Mutations in an antibody Fv directed at an SCP2 sterol-binding domain

A lone phenylalanine, set among methionines, marks a largely helical site on the SCP2 sterol-binding domain-containing protein of a Chloroflexota bacterium. All structures and binding effects described here are computed, not measured.

Target: MPRVSSVAEVFAAMPQVFVPENAAGVNAVLQFDISGEGGGQWNVTVADKQVKVAEGAAASPTMVLAIAAGDYLAMINGESNPMNLFMQGKIKLTGDMQMALKMQSMFKMA

Starting Fv: VH: QVKLVQSGAEVKKPGASVKVSCKASGYTITDHGTAWVRQAPGQGLEWIGEIFILNDFTNYAQKFQGRATMTADTSTSTVYMELSSLRSEDTAVYYCARHNAKDSGMDVWGQGTTVTVSS VL: DIQMTQSPSSLSASVGDRVTITCQASQDIGKLLNWYQQKPGKAPKLLIYYASKLQSGVPSRFSGSGSGTDYTFTISSLQPEDIATYYCQQNRTFHSTFGGGTKVEIK

Predicted starting complex, target first:
């Protein structure tokens, strides 16, 4: 993923970094709750090896990832280690944890 | 001083279970991950799984899914790993290690617990 | 799961030699790779984290480099106390994996 300067740019780029071959059999709605300035809510639907990105909250998400905007951008831009953010409680995952694990392989990160 | 002290050696029969303890001192076990790694005689390191207490999340290698269970007791600063349905190929030294939240390395290791499975 | 292919499986070198060990990941791991030293009968010891960062107290003759799928561990001048088996480990995913190890011996 090219370097981004806003959270909205991340979600706009998400279809371009999607890895369809790693999404076989996946039917999920991934909710992203990005807090702080420049944040918001996005939902990402993965089905039939395709991805759709929309703004707002999903009614029945498969999983929810919560993170502050600054931490999210640092992670996407390769400036912060995602595992460290997770262990420090800065990434919060709820819902289907097996889908959360699979999400790591479905999107090519920086 | 940061330290991990494991329970003593175990001898088990096939089909039994073993529960290994890992007592931490010098740090708060909710602030870091705790990983379990084993090594069969003459073999390399094999990652079993990890518990992230703060996140209420436990994760196991596919090979151990359904046989390994990791738990923690924060009041005694102790992490446990239980392995069920033991076989001779489970004979190994079992290590716990701190997965450091700052640098993502396993920077502190227990002394190891030898588990021998024999008929 | 991400497979880690570590090469060579063993090597012999003289004191003072440069030693190079490689690890190749089956997919891009974003420098989330650690190197460990294990001496016989002992627990592993972390030497390098995040591909190239030296753990506190580790001698500067140890170094790491690499990105993407290809990573290298170097001992610039092999010492007698460096006889050990060395392992790489990826931490890119929650299903961490180790390389097969490299046994380093002195000629």
């Amino acid at each position: 993923m090219p370097r981004v300067s806003s959270v909205a740019e991340v979600f706009a780029a998400m279809p371009q970094v999607f890895v369809p071959e790693n999404a076989a059999g996946v039917n999920a709605v991934l909710q992203f709750d990005i807090s702080g300035e420049g944040g918001g809510q996005w939902n990402v639907t993965v089905a039939d090896k395709q991805v759709k990105v929309a703004e707002g909250a999903a009614a029945s998400p498969t999983m929810v990832l919560a993170i502050a905007a600054g931490d999210y951008l640092a992670m996407i831009n390769g400036e912060s280690n995602p595992m460290n953010l997770f262990m420090q409680g800065k990434i919060k995952l709820t819902g289907d944890m097996q889908m959360a694990l699979k999400m790591q392989s479905m999107f090519k990160m920086a | 001083q940061v330290k991990l002290v494991q329970s003593g050696a175990e001898v088990k029969k096939p089909g039994a279970s073993v529960k290994v303890s890992c007592k931490a001192s010098g740090y708060t076990i909710t602030d870091h991950g705790t990983a379990w790694v084993r090594q069969a005689p003459g073999q390399g390191l094999e990652w079993i799984g990890e518990i992230f207490i703060l996140n209420d999340f436990t994760n196991y290698a596919q090979k151990f899914q359904g046989r390994a269970t990791m738990t923690a007791d924060t009041s005694t600063s102790t992490v446990y790993m239980e392995l069920s349905s033991l076989r001779s190929e489970d004979t190994a030294v079992y290590y716990c290690a701190r997965h450091n939240a700052k640098d993502s390395g396993m920077d502190v290791w227990g002394q190891g617990t030898t588990v021998t499975v024999s008929s | 799961d991400i497979q880690m292919t570590q090469s060579p499986s063993s090597l012999s070198a003289s004191v003072g030699d440069r030693v190079t060990i490689t690890c190749q990941a089956s997919q891009d791991i974003g420098k989330l790779l650690n190197w460990y030293q294990q001496k016989p009968g002992k627990a592993p010891k972390l030497l390098i984290y995040y591909a190239s960062k030296l753990q506190s107290g580790v001698p500067s003759r140890f170094s790491g480099s690499g990105s993407g799928t290809d990573y290298t561990f170097t001992i610039s001048s092999l010492q007698p106390e460096d006889i050990a088996t060395y392992y790489c480990q990826q931490n890119r995913t929650f299903h961490s994996t180790f390389g097969g190890g490299t046994k380093v011996e002195i000629k």

Numbering is sequential along each chain. Antibody residues carry HC (heavy chain) or LC (light chain), and unprefixed residues belong to the target. Each variant is built on and compared with the template, the best design so far.

With valine in place of both HC Phe52 and HC Leu54, and proline in place of HC Ala101, the binder is expected to bind less tightly. The pose shifts, and HC Val52 misses Phe86. HC Pro101 bonds to Asn84 rather than Gln88, while HC Asn55 and HC Lys102 lose hydrogen bonds.

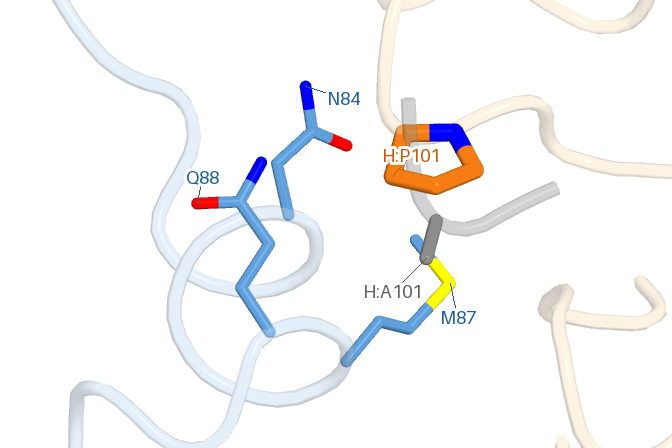
Proline replaces HC Ala101 near Asn84, Met87 and Gln88, with the old side chain gray, the new orange and target residues blue. The close-ups each come from a single predicted structure, whose polar contacts are dashed; only those that persist from model to model count as bonds in the text.

Consider asparagine in place of LC Leu32 and tyrosine in place of LC Phe94, which greatly worsen predicted binding. LC Asn32 gains a hydrogen bond to Asn81, but LC Tyr94 loses Phe86 and the backbone bond to Gln104. Its hydroxyl may suit these nonpolar surroundings poorly.

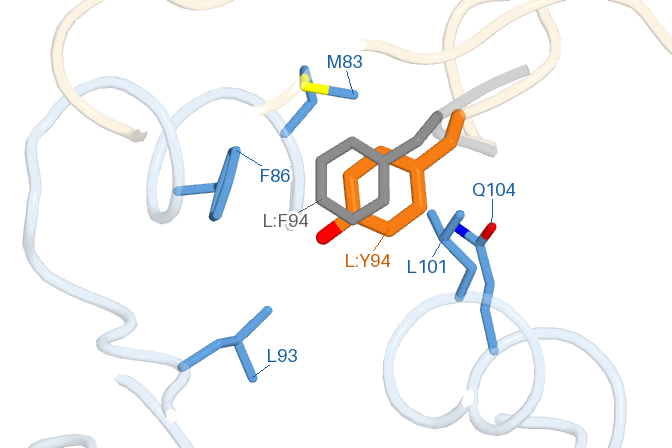
Tyrosine replaces LC Phe94 near Met83, Phe86, Leu101 and Gln104.

Against the template, isoleucine in place of HC Asp31 with methionine in place of HC Phe52 is predicted to be weaker. HC Ile31 makes no lasting contact, and HC Met52 keeps Phe86 and Met87 but leaves Met83, perhaps thinning the hydrophobic packing.

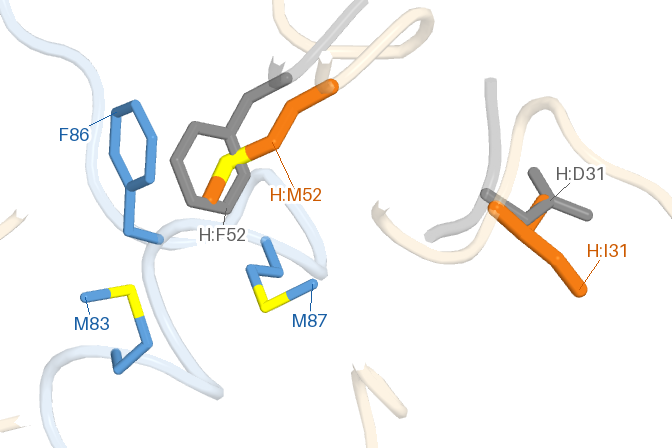
Methionine replaces HC Phe52 and isoleucine HC Asp31 near Met83, Phe86 and Met87.

Serine in place of HC Phe57, glutamate in place of HC Asp103 and tyrosine in place of LC Phe94 are together computed to be highly unfavorable. No reliable pose emerges. Both phenylalanines lie against Phe86 and Leu101 in the template, so polar replacements plausibly undermine that patch.

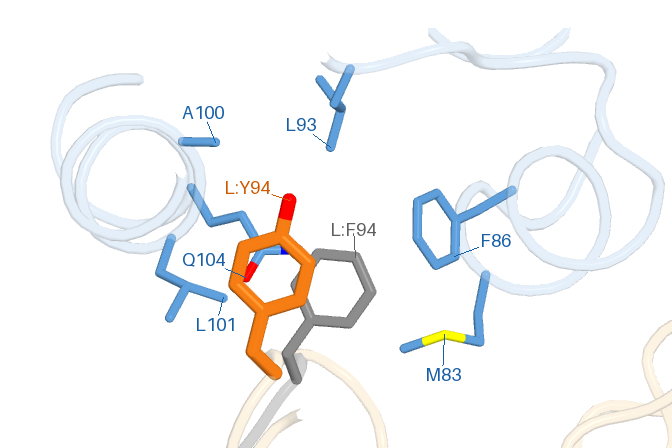
Tyrosine replaces LC Phe94 near Met83, Phe86 and Leu101, overlaid on the earlier pose.

For isoleucine in place of HC Gly33, glutamine in place of LC Arg92 and asparagine in place of LC Thr93, the prediction flags a large affinity loss. The complex cannot be modelled confidently. The original residues only graze the target, so their contacts do not explain this.

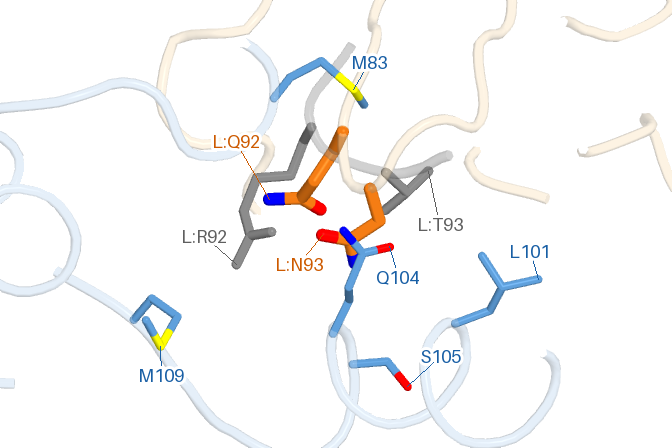
Glutamine replaces LC Arg92 and asparagine LC Thr93 near Gln104 and Met109, overlaid on the earlier pose.

With methionine in place of HC Ser104 and asparagine in place of LC Thr93, the binder is expected to bind far less tightly. Placement is again uncertain. The serine backbone bonds to Asn84, where a longer side chain may not fit, although LC Asn93 is also suspect.

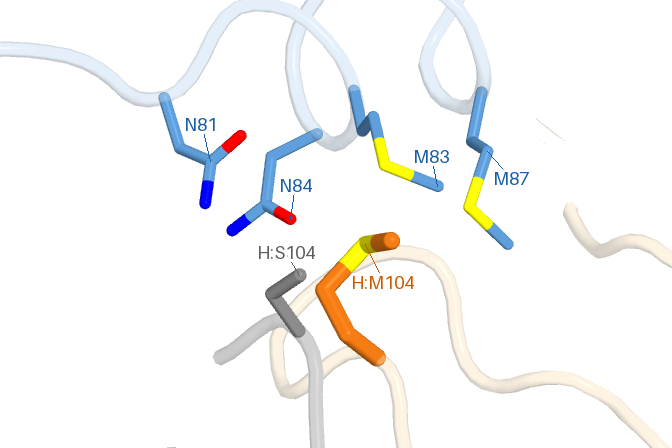
Methionine replaces HC Ser104 near Asn81, Met83 and Asn84.

Consider leucine in place of HC Phe52 and isoleucine in place of HC Phe57, which improve predicted binding. HC Leu52 gives up Phe86, and HC Ile57 trades Leu101 for Met83. In the shifted pose, HC Asn59 reaches Met83, and HC His99 and HC Asn100 gain hydrogen bonds to Asn84 as HC Lys102 loses one. Smaller hydrophobic side chains may let the heavy chain seat better. This variant becomes the template.

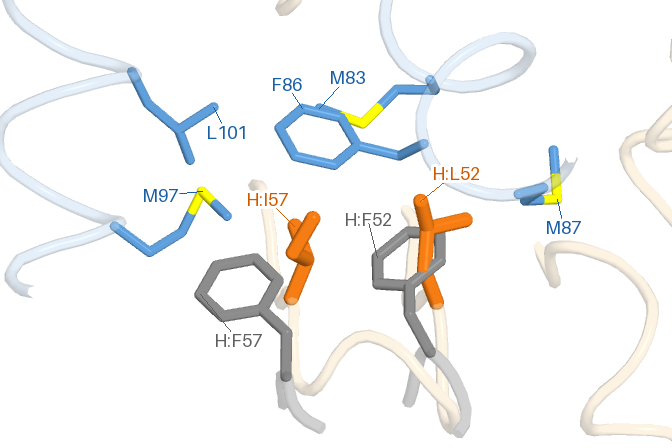
Leucine replaces HC Phe52 and isoleucine HC Phe57 near Met83, Phe86, Met87 and Met97.

Relative to the new template, tyrosine in place of HC Asp31, glutamate in place of HC Gly33 and asparagine in place of LC Ile29 give much weaker predicted binding. No dependable pose is found. HC Gly33 skirts Met87, possibly leaving no room for a side chain.

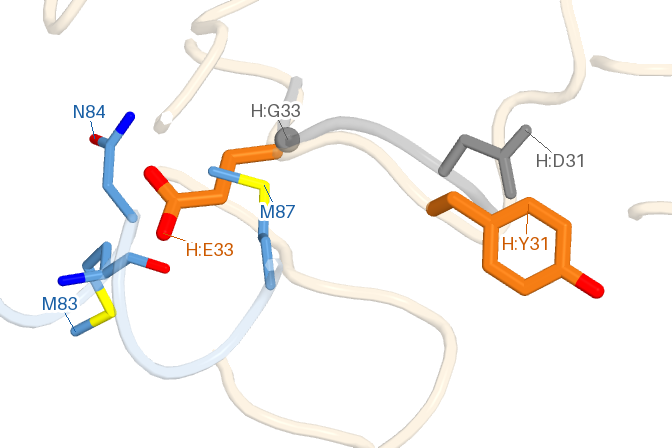
Tyrosine replaces HC Asp31 and glutamate HC Gly33 near Asn84 and Met87, overlaid on the earlier pose.

Serine in place of HC Asp103, phenylalanine in place of LC Asp28 and aspartate in place of LC Tyr50 are jointly computed to be favorable. HC Ser103 adds a backbone bond to Asn84, and LC Phe28 covers Asn77 as well as Ala110. These gains apparently outweigh the loss of LC Tyr50's contacts with Glu79 and of light-chain packing on Met109. All three mutations enter the template.

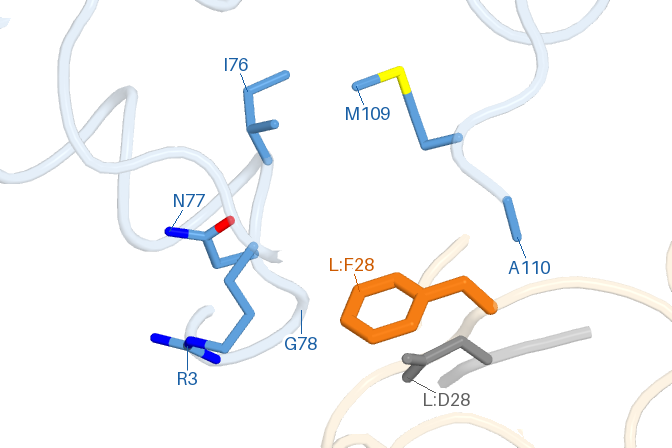
Phenylalanine replaces LC Asp28 near Asn77, Gly78 and Ala110.

For lysine in place of HC His32, histidine in place of LC Arg92 and leucine in place of LC Phe94, the prediction flags a large affinity loss. The pose is unresolved. The mutations remove an arginine bonded to the Ile76 backbone and a ring lying against Pro82, Met83, Leu101 and Gln104, either of which may matter.

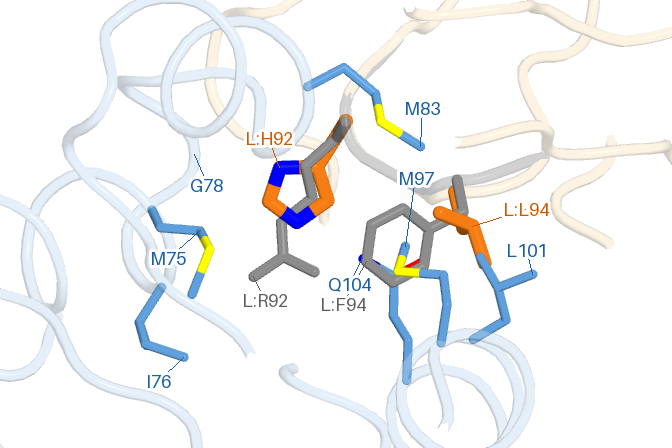
Histidine replaces LC Arg92 and leucine LC Phe94 near Ile76, Met83 and Leu101, overlaid on the earlier pose.

With phenylalanine in place of HC Lys102, valine in place of LC Phe28 and histidine in place of LC Leu32, much looser binding is expected. HC Phe102 gains packing on Gln88, but LC Val28 loses Asn77. LC His32 bonds to the Gly78 backbone yet covers less of that loop, and HC Asn100 releases Asn84.

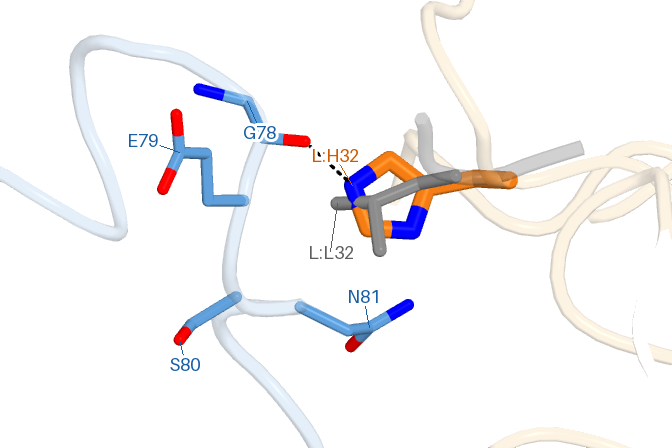
Histidine replaces LC Leu32 beside Gly78, Glu79, Ser80 and Asn81.

Consider glutamine in place of HC His99 and aspartate in place of LC Phe28, which worsen predicted binding. The glutamine reproduces neither the histidine's hydrogen bond to Asn84 nor its packing on Met87. The restored aspartate only brushes Ala110, and HC Ala101 also loses its Asn84 bond.

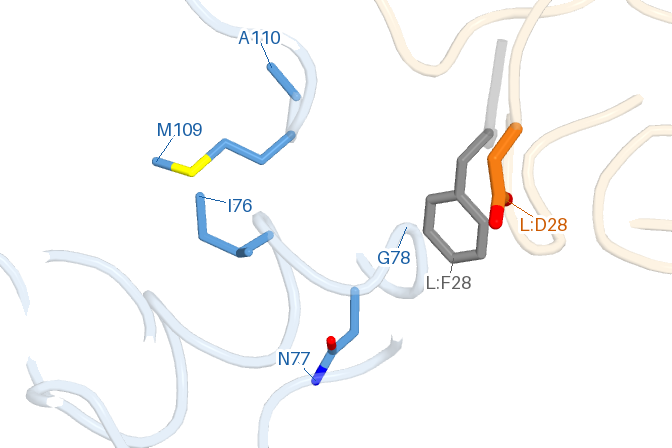
Aspartate replaces LC Phe28 near Asn77 and Ala110.

Compared with the template, leucine in place of HC Asn55 with histidine in place of LC Ile29 is modelled as weaker. The leucine still touches Phe86 but has no polar group to bond with its backbone. LC His29 remains peripheral, while neighboring LC Phe28 loses Asn77.

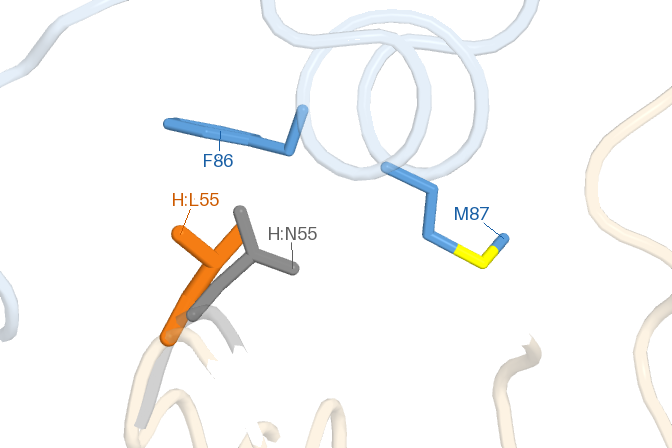
Leucine replaces HC Asn55 beside Phe86 and Met87.

Aspartate in place of both HC Ile57 and HC Asn59 is computed to be strongly unfavorable. Both positions lose Met83, and HC Asp57 also loses Phe86. Carboxylates are costly to strip of water, which probably makes them poor partners for this hydrophobic surface.

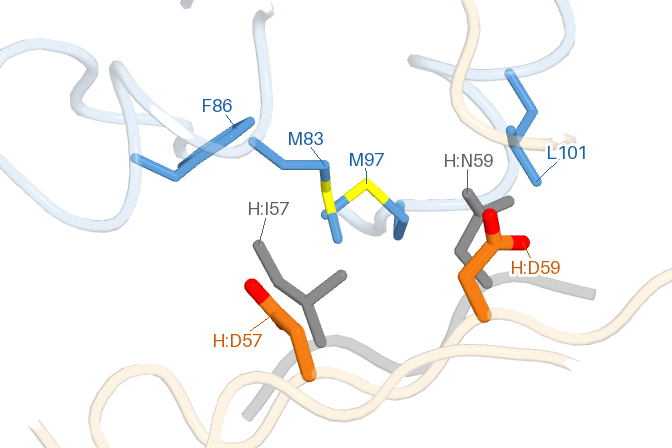
Aspartates replace HC Ile57 and HC Asn59 near Met83, Phe86, Met97 and Leu101.

For lysine in place of HC Gly33, aspartate in place of HC Ser103 and phenylalanine in place of LC Leu32, the prediction flags a steep drop in affinity. No credible pose results, as with the other replacements of HC Gly33. Crowding there is plausible, but the other mutations also alter residues that contact the target.

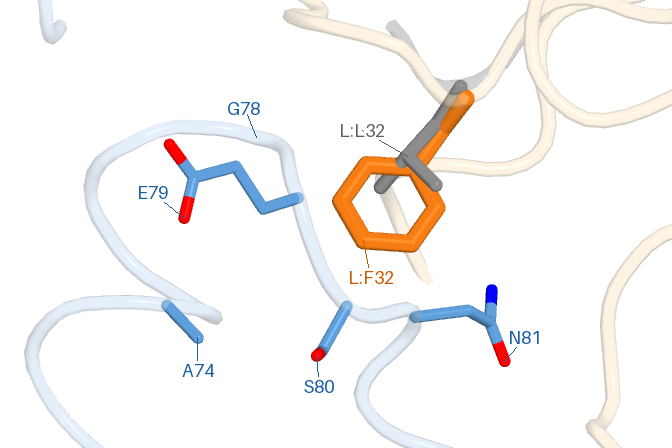
Phenylalanine replaces LC Leu32 beside Gly78 to Asn81, overlaid on the earlier pose.

With threonine in place of both HC Leu52 and HC Ala101, and glycine in place of LC Leu32, the binder is expected to bind far less tightly. Both threonines keep the existing contacts, whereas glycine abandons nearly all packing from Gly78 to Asn81. HC Asn100 also loses its Asn84 bond.

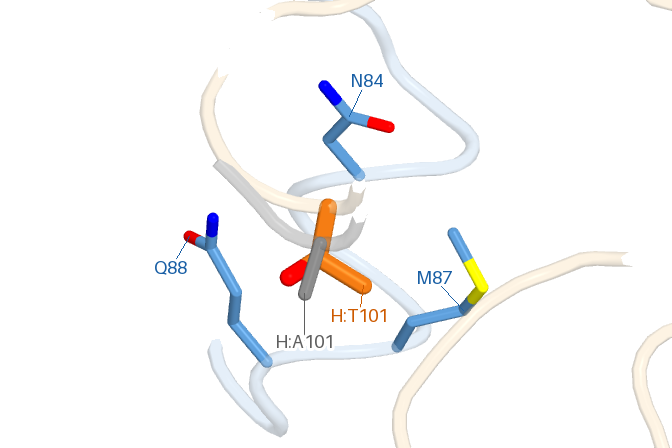
Threonine replaces HC Ala101 near Asn84, Met87 and Gln88.

Consider leucine in place of HC Ile57, threonine in place of HC His99 and isoleucine in place of LC Leu32, which greatly worsen predicted binding. HC Leu57 keeps the same partners, but the short HC Thr99 no longer reaches Asn84, and LC Ile32 misses Asn81. HC Ser103 loses its Asn84 bond too, suggesting that this network is interdependent.

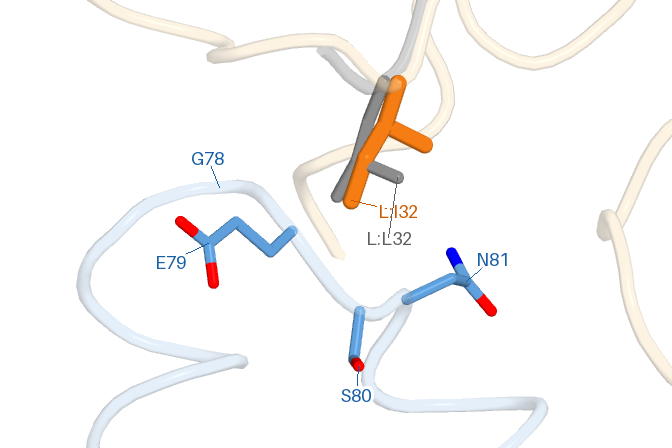
Isoleucine replaces LC Leu32 beside Gly78, Glu79, Ser80 and Asn81.

The best design carries HC Leu52, HC Ile57, HC Ser103, LC Phe28 and LC Asp50. It is predicted to bind far better than the starting Fv, with a confidently modelled interface.

Final Fv: VH: QVKLVQSGAEVKKPGASVKVSCKASGYTITDHGTAWVRQAPGQGLEWIGEILILNDITNYAQKFQGRATMTADTSTSTVYMELSSLRSEDTAVYYCARHNAKSSGMDVWGQGTTVTVSS VL: DIQMTQSPSSLSASVGDRVTITCQASQFIGKLLNWYQQKPGKAPKLLIYDASKLQSGVPSRFSGSGSGTDYTFTISSLQPEDIATYYCQQNRTFHSTFGGGTKVEIK

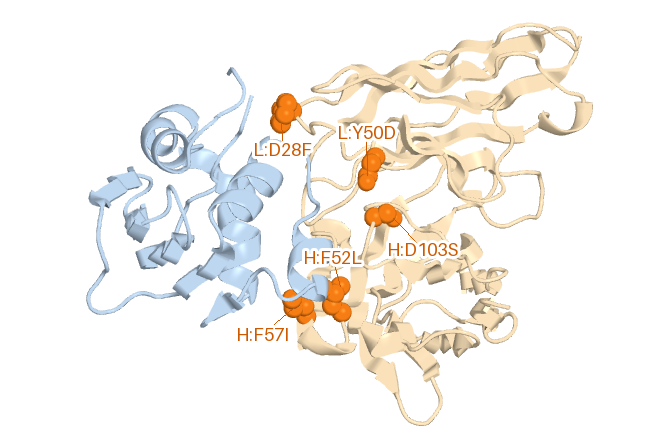
The final complex shows the target in pale blue, the binder in pale orange and side chains changed from the start as orange spheres.

Because mutations always come in groups, individual preferences are inferences. On the hydrophobic patch of Met83, Phe86, Met87 and Met97, the predictions favor the aliphatic pair HC Leu52 and HC Ile57, with HC Asn55 bonding to the Phe86 backbone and LC Phe94 covering Met83, Leu101 and Gln104. Asn84 is the polar anchor, held by HC His99 and the backbones of HC Asn100, HC Ala101 and HC Ser103. The stretch from Ile76 to Asn81 suits a hydrogen-bond donor at LC Arg92, the leucine shape of LC Leu32 and the broad ring of LC Phe28, which also reaches Ala110. The predictions disfavor any side chain tried at HC Gly33, polar or charged replacements on the hydrophobic patch, and changes that loosen the hydrogen bonds around Asn84.